# Mutating a nanobody against a Cellvibrionaceae DUF1330 domain-containing protein

Target sequence: MRSYIHVDVNIKDMERFKEYAARIPEIIEKHGGRYIVKGAEPKVIRSSDRIPQYVVVIEFPSVENADNFIKERESFGLTELFNQSTEGRILSVEGCI

Starting nanobody, numbered sequentially like the target: QVQLVESGGGLVQAGGSLRLSCAASGFTVRNGIMYWYRQAPGKEREWVAAISGKNGYTRYADSVKGRFTISRDNAKNTVYLQMNSLKPEDTAVYYCNVLLFLRGGGLDSYWGQGTQVTVSA

Folding the sequences together gives this model.
Amino acid sequence: MRSYIHVDVNIKDMERFKEYAARIPEIIEKHGGRYIVKGAEPKVIRSSDRIPQYVVVIEFPSVENADNFIKERESFGLTELFNQSTEGRILSVEGCI
Amino acid sequence: QVQLVESGGGLVQAGGSLRLSCAASGFTVRNGIMYWYRQAPGKEREWVAAISGKNGYTRYADSVKGRFTISRDNAKNTVYLQMNSLKPEDTAVYYCNVLLFLRGGGLDSYWGQGTQVTVSA
């Protein structure tokens, strides 16, 4: 089963966010990930909570690939850089095909 | 070539109002996310307000919520910050900033030069 990392955020610290965005693609590619939605402002149909400014979906070949990506992202301190620069969430979800 | 030019700063007494403008060129403001940031002496630059390009939703830092309003005029390619009930702690250089989504998924961000706002007690 493929696995998906969903990100939706509002940016609070543009310079820290830009540093994160420049460094993360290399790690995504290393773990076999590819963007299938890359940094698009969503059209809101309905929301009962915050409206994100920026949405990303990354496809990985397996849950193991996605988990290894998350571990390496943390080991390079990119988790902290992302958390300091944004408000939002990251979800890991197994695909259905 | 992307440029952002802020104007409308000045000296104002506490409780007063100012309207800042950010004139944009080299891109259409509807196609990016527009931000206001501010930087007081000796402090890090902090986010103040944002307006999303497509959906027009606005967000504000807690410290300005209810007092400041971000808006835009797409025909003039300009973003505004209406600042009411100003306090001395609002004294800062105010910067306009844009986040642009590039074809192919890249990001660019550009800053204006800033405009000084000084609120006297």

All structures and binding effects described here were predicted, not measured.

## Step 1: G53D

G53D in CDR2 ranked worse than the starting design. The backbone of Gly53 had hydrogen-bonded to target Glu41, whereas Asp53 found no stable contact and the nanobody docked differently. Repulsion between the two carboxylates was a plausible cause.

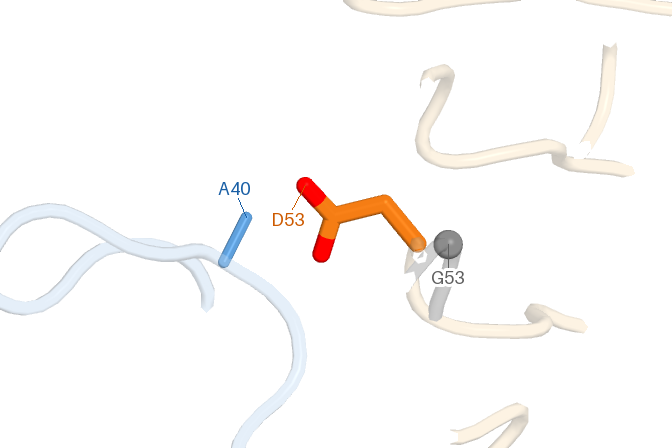
G53D near target Ala40, with the old binder overlaid on the new pose (old side chain gray, new one orange, target residues blue). Each close-up shows one of several predicted models, with close polar atoms joined by dashes; only those that persist from model to model count as bonds in the text.

## Step 2: Y57M

With Y57M in CDR2, predicted affinity fell sharply. Tyr57 had rested against target Ile51, but methionine only grazed target Gln53. Binder Tyr35 and Tyr37 also lost interactions, suggesting that a flexible chain could not seat the nanobody as the ring had.

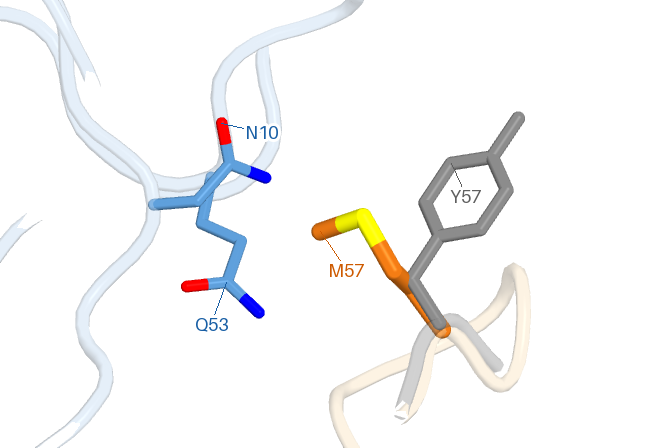
Y57M with target Asn10 and Gln53, the old binder overlaid on the new pose.

## Step 3: I33W+F101I

I33W in CDR1 and F101I in CDR3 together underperformed badly in silico. Ile33 had contacted target Glu41 and Gln53, and Phe101 target Gly39 and Tyr54. The mutant could not be placed reliably, so contacts could not explain the loss.

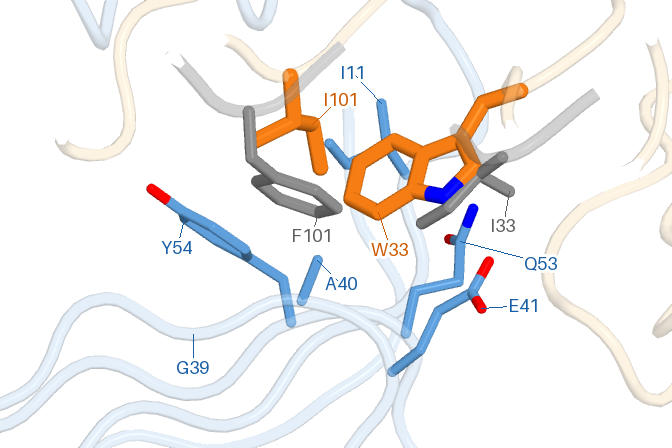
I33W+F101I with target Gly39, Glu41, Gln53 and Tyr54.

## Step 4: Y57F+G105I

Y57F paired with G105I in CDR3 was expected to give a much weaker binder. The mutations removed the hydroxyl from a ring lying against target Ile51 and added bulk near target Lys38. No trustworthy binding mode emerged, and either change could have been responsible.

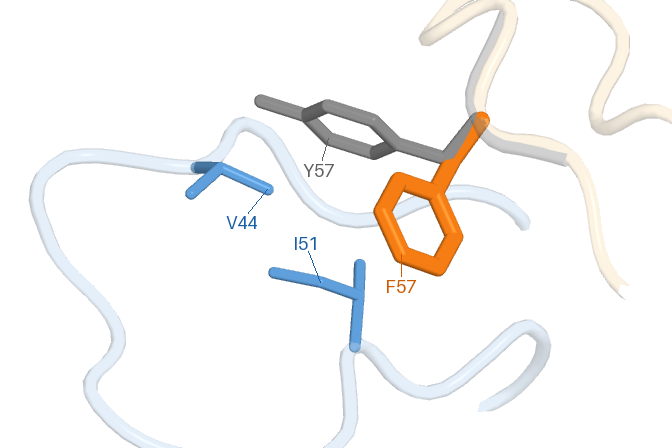
Y57F with target Val44 and Ile51.

## Step 5: N55Y+F101I

Predicted affinity rose with N55Y+F101I, which became the current lead. In CDR2, Asn55 had hydrogen-bonded to the backbone of target Pro42, while Tyr55 lay against both Pro42 and Lys43. Ile101 kept the phenylalanine's contacts with target Gly39 and Tyr54.

Binder Tyr57 gained a hydrogen bond to the target's Val44 backbone and binder Tyr35 reached target Ile11, although binder Tyr37 lost its bond to the target's Lys12 backbone. An aromatic ring may suit the nonpolar surfaces of proline and lysine, but neither mutation was tested alone.

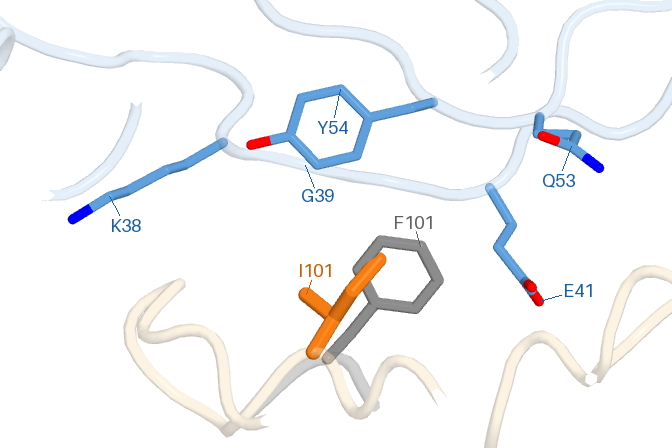
F101I with target Lys38, Gly39, Glu41, Gln53 and Tyr54.

## Step 6: Y57E

Y57E ranked far worse than the current lead. Tyr57 had covered target Val44 and Ile51 while bonding to the Val44 backbone, and glutamate kept none of this. Binder Ile33 and Gly53 also let go of target Glu41. A charge probably fitted poorly on this hydrophobic patch.

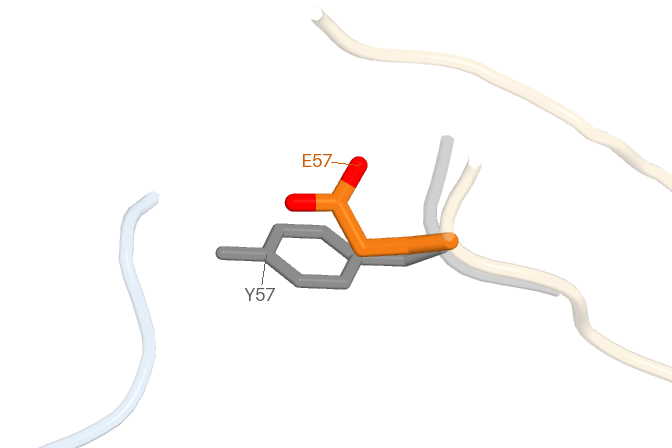
Y57E, with the old binder overlaid on the new pose.

## Step 7: L107F

L107F in CDR3 outperformed the current lead in silico and was carried forward. Leu107 had touched target Phe17 and Tyr54, whereas Phe107 lay along the target helix at Phe17, Lys18 and Ala21. The broader side chain probably covered that helix face better. Binder Ser52, Tyr57 and Arg59 also picked up target Gln53, while binder Ile101 loosened from target Gly39.

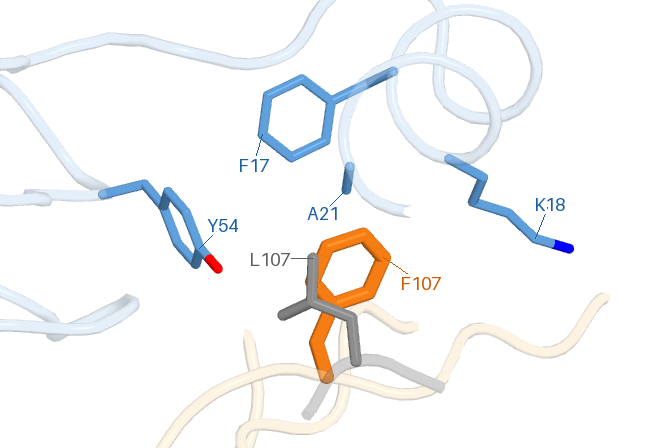
L107F with target Phe17, Lys18, Ala21 and Tyr54.

## Step 8: Y57W+G104S

Predicted affinity decreased steeply with Y57W+G104S. Trp57 still met target Ile51 but lost the tyrosine's contact with target Val44 and its hydrogen bonds. Ser104 in CDR3 only skimmed target Lys38, as glycine had, making position 57 the likelier cause.

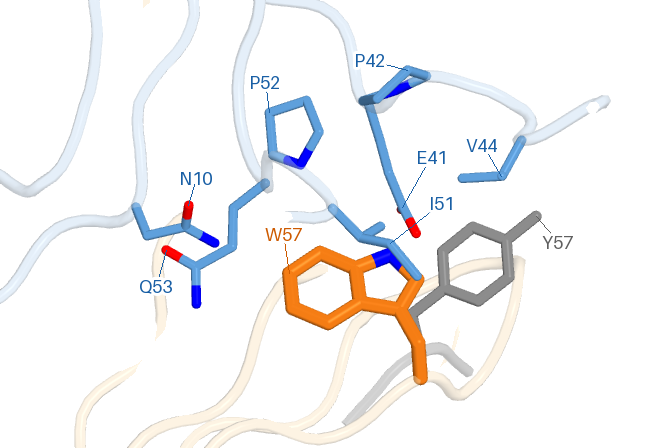
Y57W with target residues including Val44, Ile51 and Gln53.

## Step 9: K54R

K54R in CDR2 left predicted affinity essentially unchanged and was not kept. Arg54 no longer leaned on target Glu41 but still hydrogen-bonded to it through its own backbone, which may explain why the side chain mattered little.

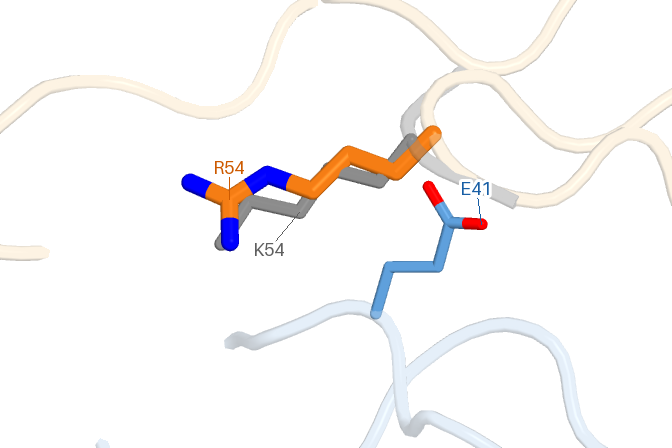
K54R with target Glu41.

## Step 10: G53A

G53A ranked about level with the current lead, so glycine stayed. Ala53 preserved the backbone hydrogen bond to target Glu41. Apparently a methyl group fitted where aspartate had not.

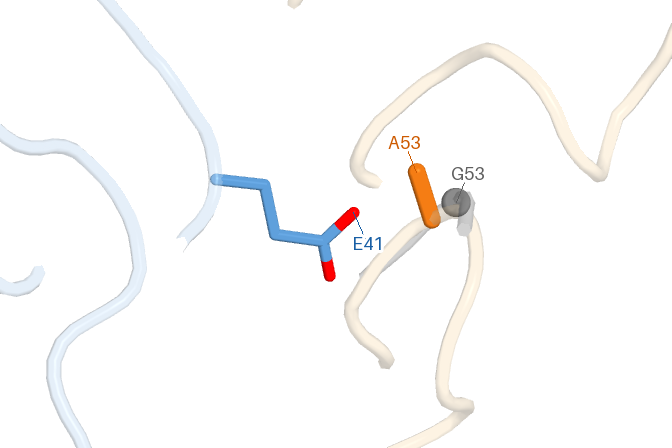
G53A with target Glu41.

## Step 11: N97L

N97L in CDR3 was expected to make a weaker binder. Both side chains touched target Met14, but binder Tyr37 lost its hydrogen bond to that residue's backbone, and binder Ser109 left target Met14 and Lys18. Leucine may have displaced its neighbours, at a cost that new contacts elsewhere did not repay.

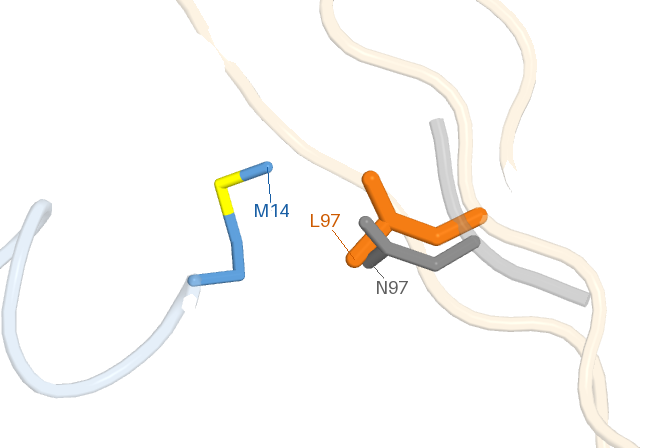
N97L with target Met14.

## Step 12: I33F+Y57D

I33F+Y57D ranked far worse. Phe33 kept target Gln53 and traded target Tyr54 for Glu41. Asp57 stayed against target Val44 and Ile51 but lacked the tyrosine's hydrogen bonds, and the salt bridge from framework Glu44 to target Arg16 disappeared. The result matched other Tyr57 replacements, though Phe33 may have contributed.

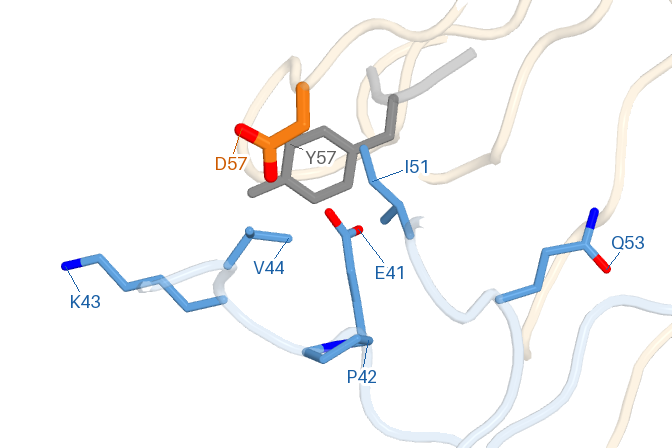
Y57D with target residues including Val44, Ile51 and Gln53.

## Step 13: G104R

G104R made no appreciable difference in silico and was dropped. Like glycine, arginine merely brushed target Lys38, suggesting a position peripheral to the interface.

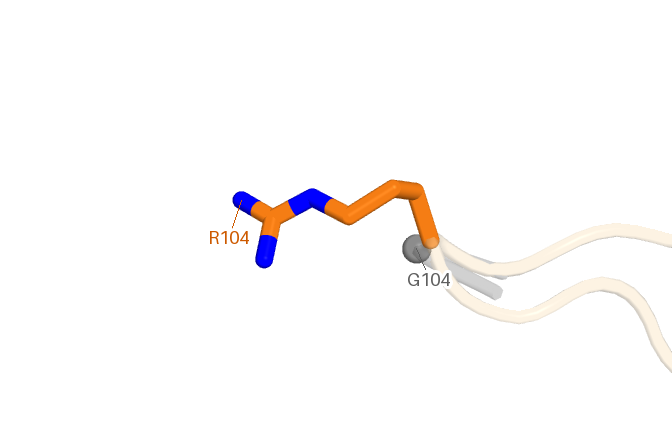
G104R in close-up.

## Step 14: I101K

With I101K, predicted affinity fell a long way. Ile101 had sat lightly against target Gly39 and Glu41. Lysine formed a hydrogen bond to the target's Lys38 backbone, but framework Tyr37 lost its hold on target Lys12 and Met14. The new bond apparently came at the expense of the wider fit.

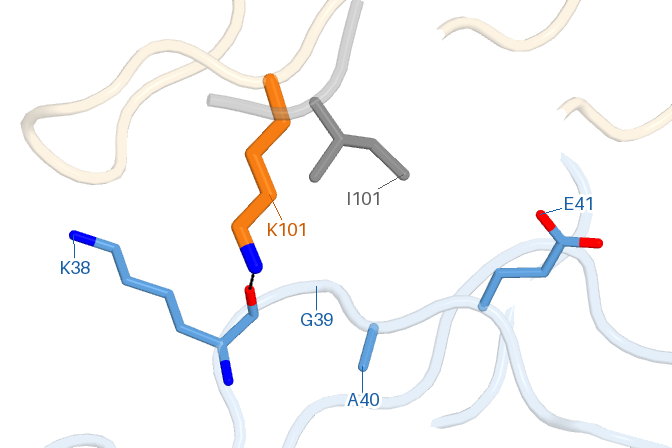
I101K with target Lys38, Gly39, Ala40 and Glu41.

## Step 15: S52P+L99F

S52P in CDR2 with L99F in CDR3 underperformed in silico. Proline, which cannot donate a hydrogen bond, lost the one Ser52 had made to target Glu41. Phe99 added target Ile11 and Phe17 to the leucine's contacts with Met14 and Tyr54, but binder Gly106 lost its backbone pairing with target Lys38. The lost bonds may have outweighed the extra packing, with neither mutation isolated.

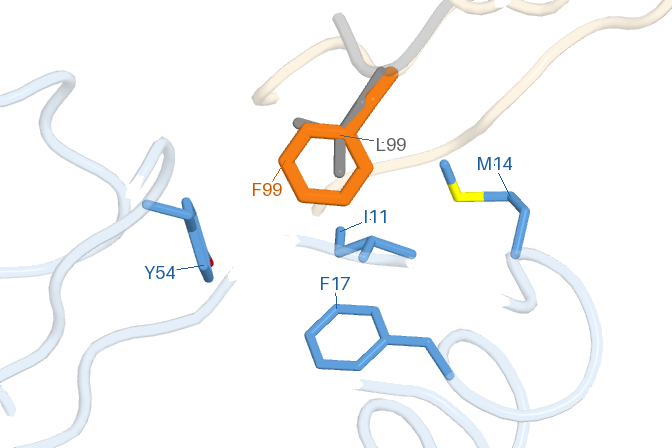
L99F with target Ile11, Met14, Phe17 and Tyr54.

## Step 16: Y55D+G104P

Y55D+G104P caused a large decrease in predicted affinity. Tyr55 had spanned target Glu41, Pro42 and Lys43, whereas neither new residue held a lasting contact. Binder Lys54 and Tyr57 lost hydrogen bonds too. Aspartate may have been repelled by target Glu41, or proline may have distorted CDR3.

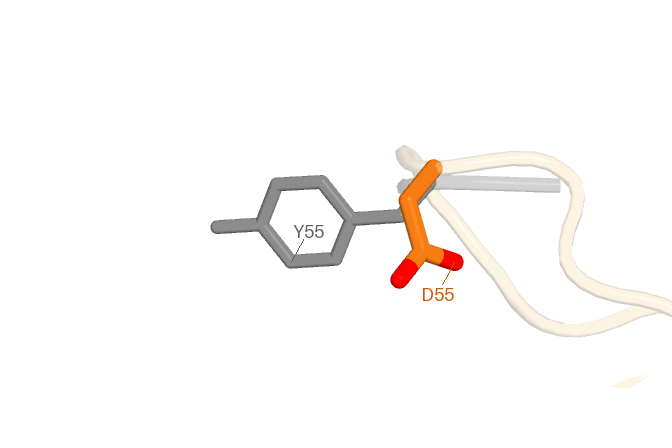
Y55D, with the old binder overlaid on the new pose.

## Step 17: V29I+R59E

V29I+R59E was expected to be a stronger binder and became the current lead. Arg59 in CDR2 had formed a salt bridge with target Glu87. Glu59 paired with target Lys12 instead and hydrogen-bonded to target Asn10 and Gln53, seemingly enough to offset the nearby negative charge of Glu87. Binder Tyr35 also engaged target Gln53 as binder Ser52 and Tyr57 released it.

Position 29 in CDR1 had no persistent target contact before or after. R59E was therefore the likelier contributor, although it was never tested alone.

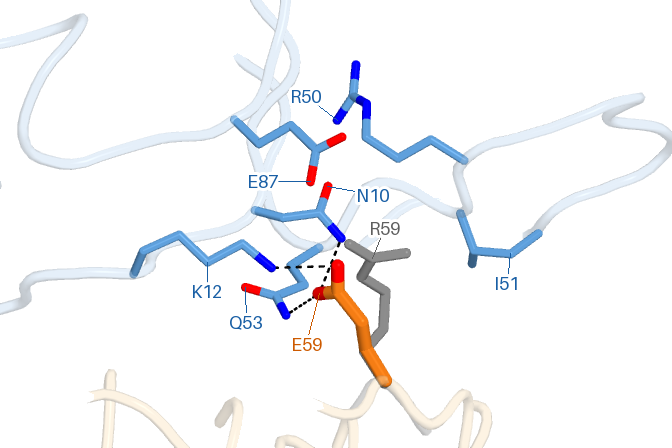
R59E with target residues including Asn10, Lys12, Gln53 and Glu87.

## Step 18: L99R

L99R ranked far worse than the current lead. Leu99 had nestled among target Ile11, Met14, Phe17 and Tyr54. Arginine lost the Phe17 contact, and binder Ile101 came away from target Ala40 and Glu41. Burying a charge in this hydrophobic cluster was probably costly.

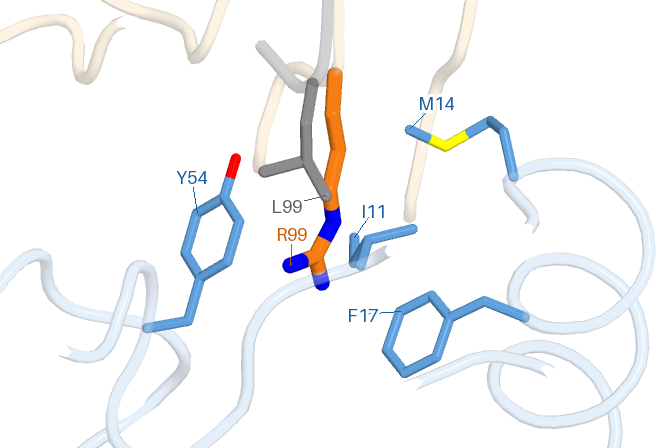
L99R with target Ile11, Met14, Phe17 and Tyr54.

## Step 19: G53H+N97E

Predicted affinity fell heavily with G53H+N97E. His53 lost the glycine's backbone hydrogen bond to target Glu41. Glu97 still touched target Met14 but placed its charge near target Glu15, and binder Trp111 slipped off Met14. Crowding in CDR2 and repulsion at the helix were both plausible.

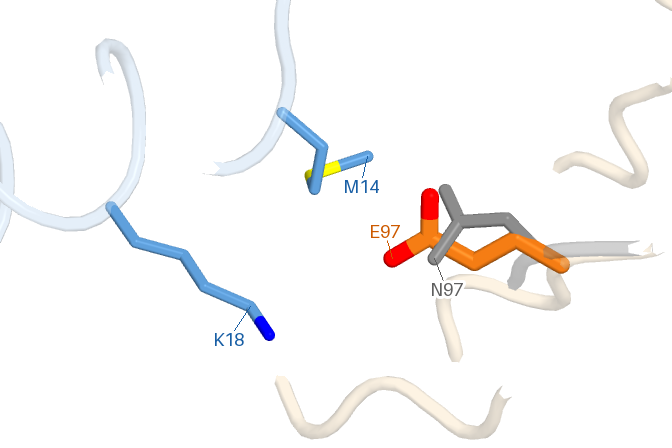
N97E with target Met14 and Lys18.

## The resulting design

The best design came from step 17. It carried V29I+N55Y+R59E+F101I+L107F, ranked far better than the start and had a confidently predicted interface.

Final sequence: QVQLVESGGGLVQAGGSLRLSCAASGFTIRNGIMYWYRQAPGKEREWVAAISGKYGYTEYADSVKGRFTISRDNAKNTVYLQMNSLKPEDTAVYYCNVLLILRGGGFDSYWGQGTQVTVSA

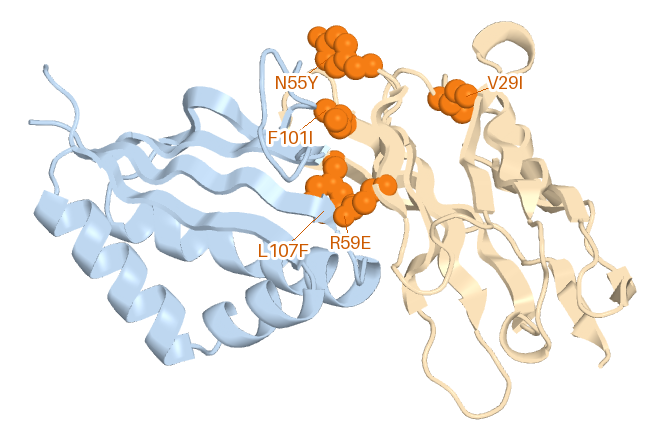
The final complex, with the target pale blue, the binder pale orange and the mutated side chains as orange spheres.

## What the predictions favored

In CDR2, the predictions favored tyrosine at 57, covering target Val44 and Ile51 and bonding to the Val44 backbone. Every variant that replaced it ranked far worse. The best design also laid Tyr55 over target Pro42 and Lys43 and set Glu59 among target Asn10, Lys12 and Gln53, though both arrived with partner mutations. Binder Ser52 and the backbone of residues 53 to 55 held target Glu41, with glycine or alanine fitting at 53.

The target's patch of Ile11, Met14, Phe17 and Tyr54 suited hydrophobic CDR3 residues: leucine at 99 and phenylalanine at 107, with isoleucine at 101 alongside. Binder Tyr35, Tyr37, Asn97, Ser109 and Trp111 surrounded target Met14, and the backbone of binder Gly106 paired with target Lys38. Binder positions 54 and 104 accepted arginine without benefit.

The predictions argued against positive charge at binder positions 99 and 101, aspartate at 53 and leucine at 97. Paired mutations also cast doubt on proline at 52, histidine at 53, aromatics at 33 and acids at 55 or 97. A new contact was no guarantee of higher predicted affinity, especially when existing backbone hydrogen bonds were lost.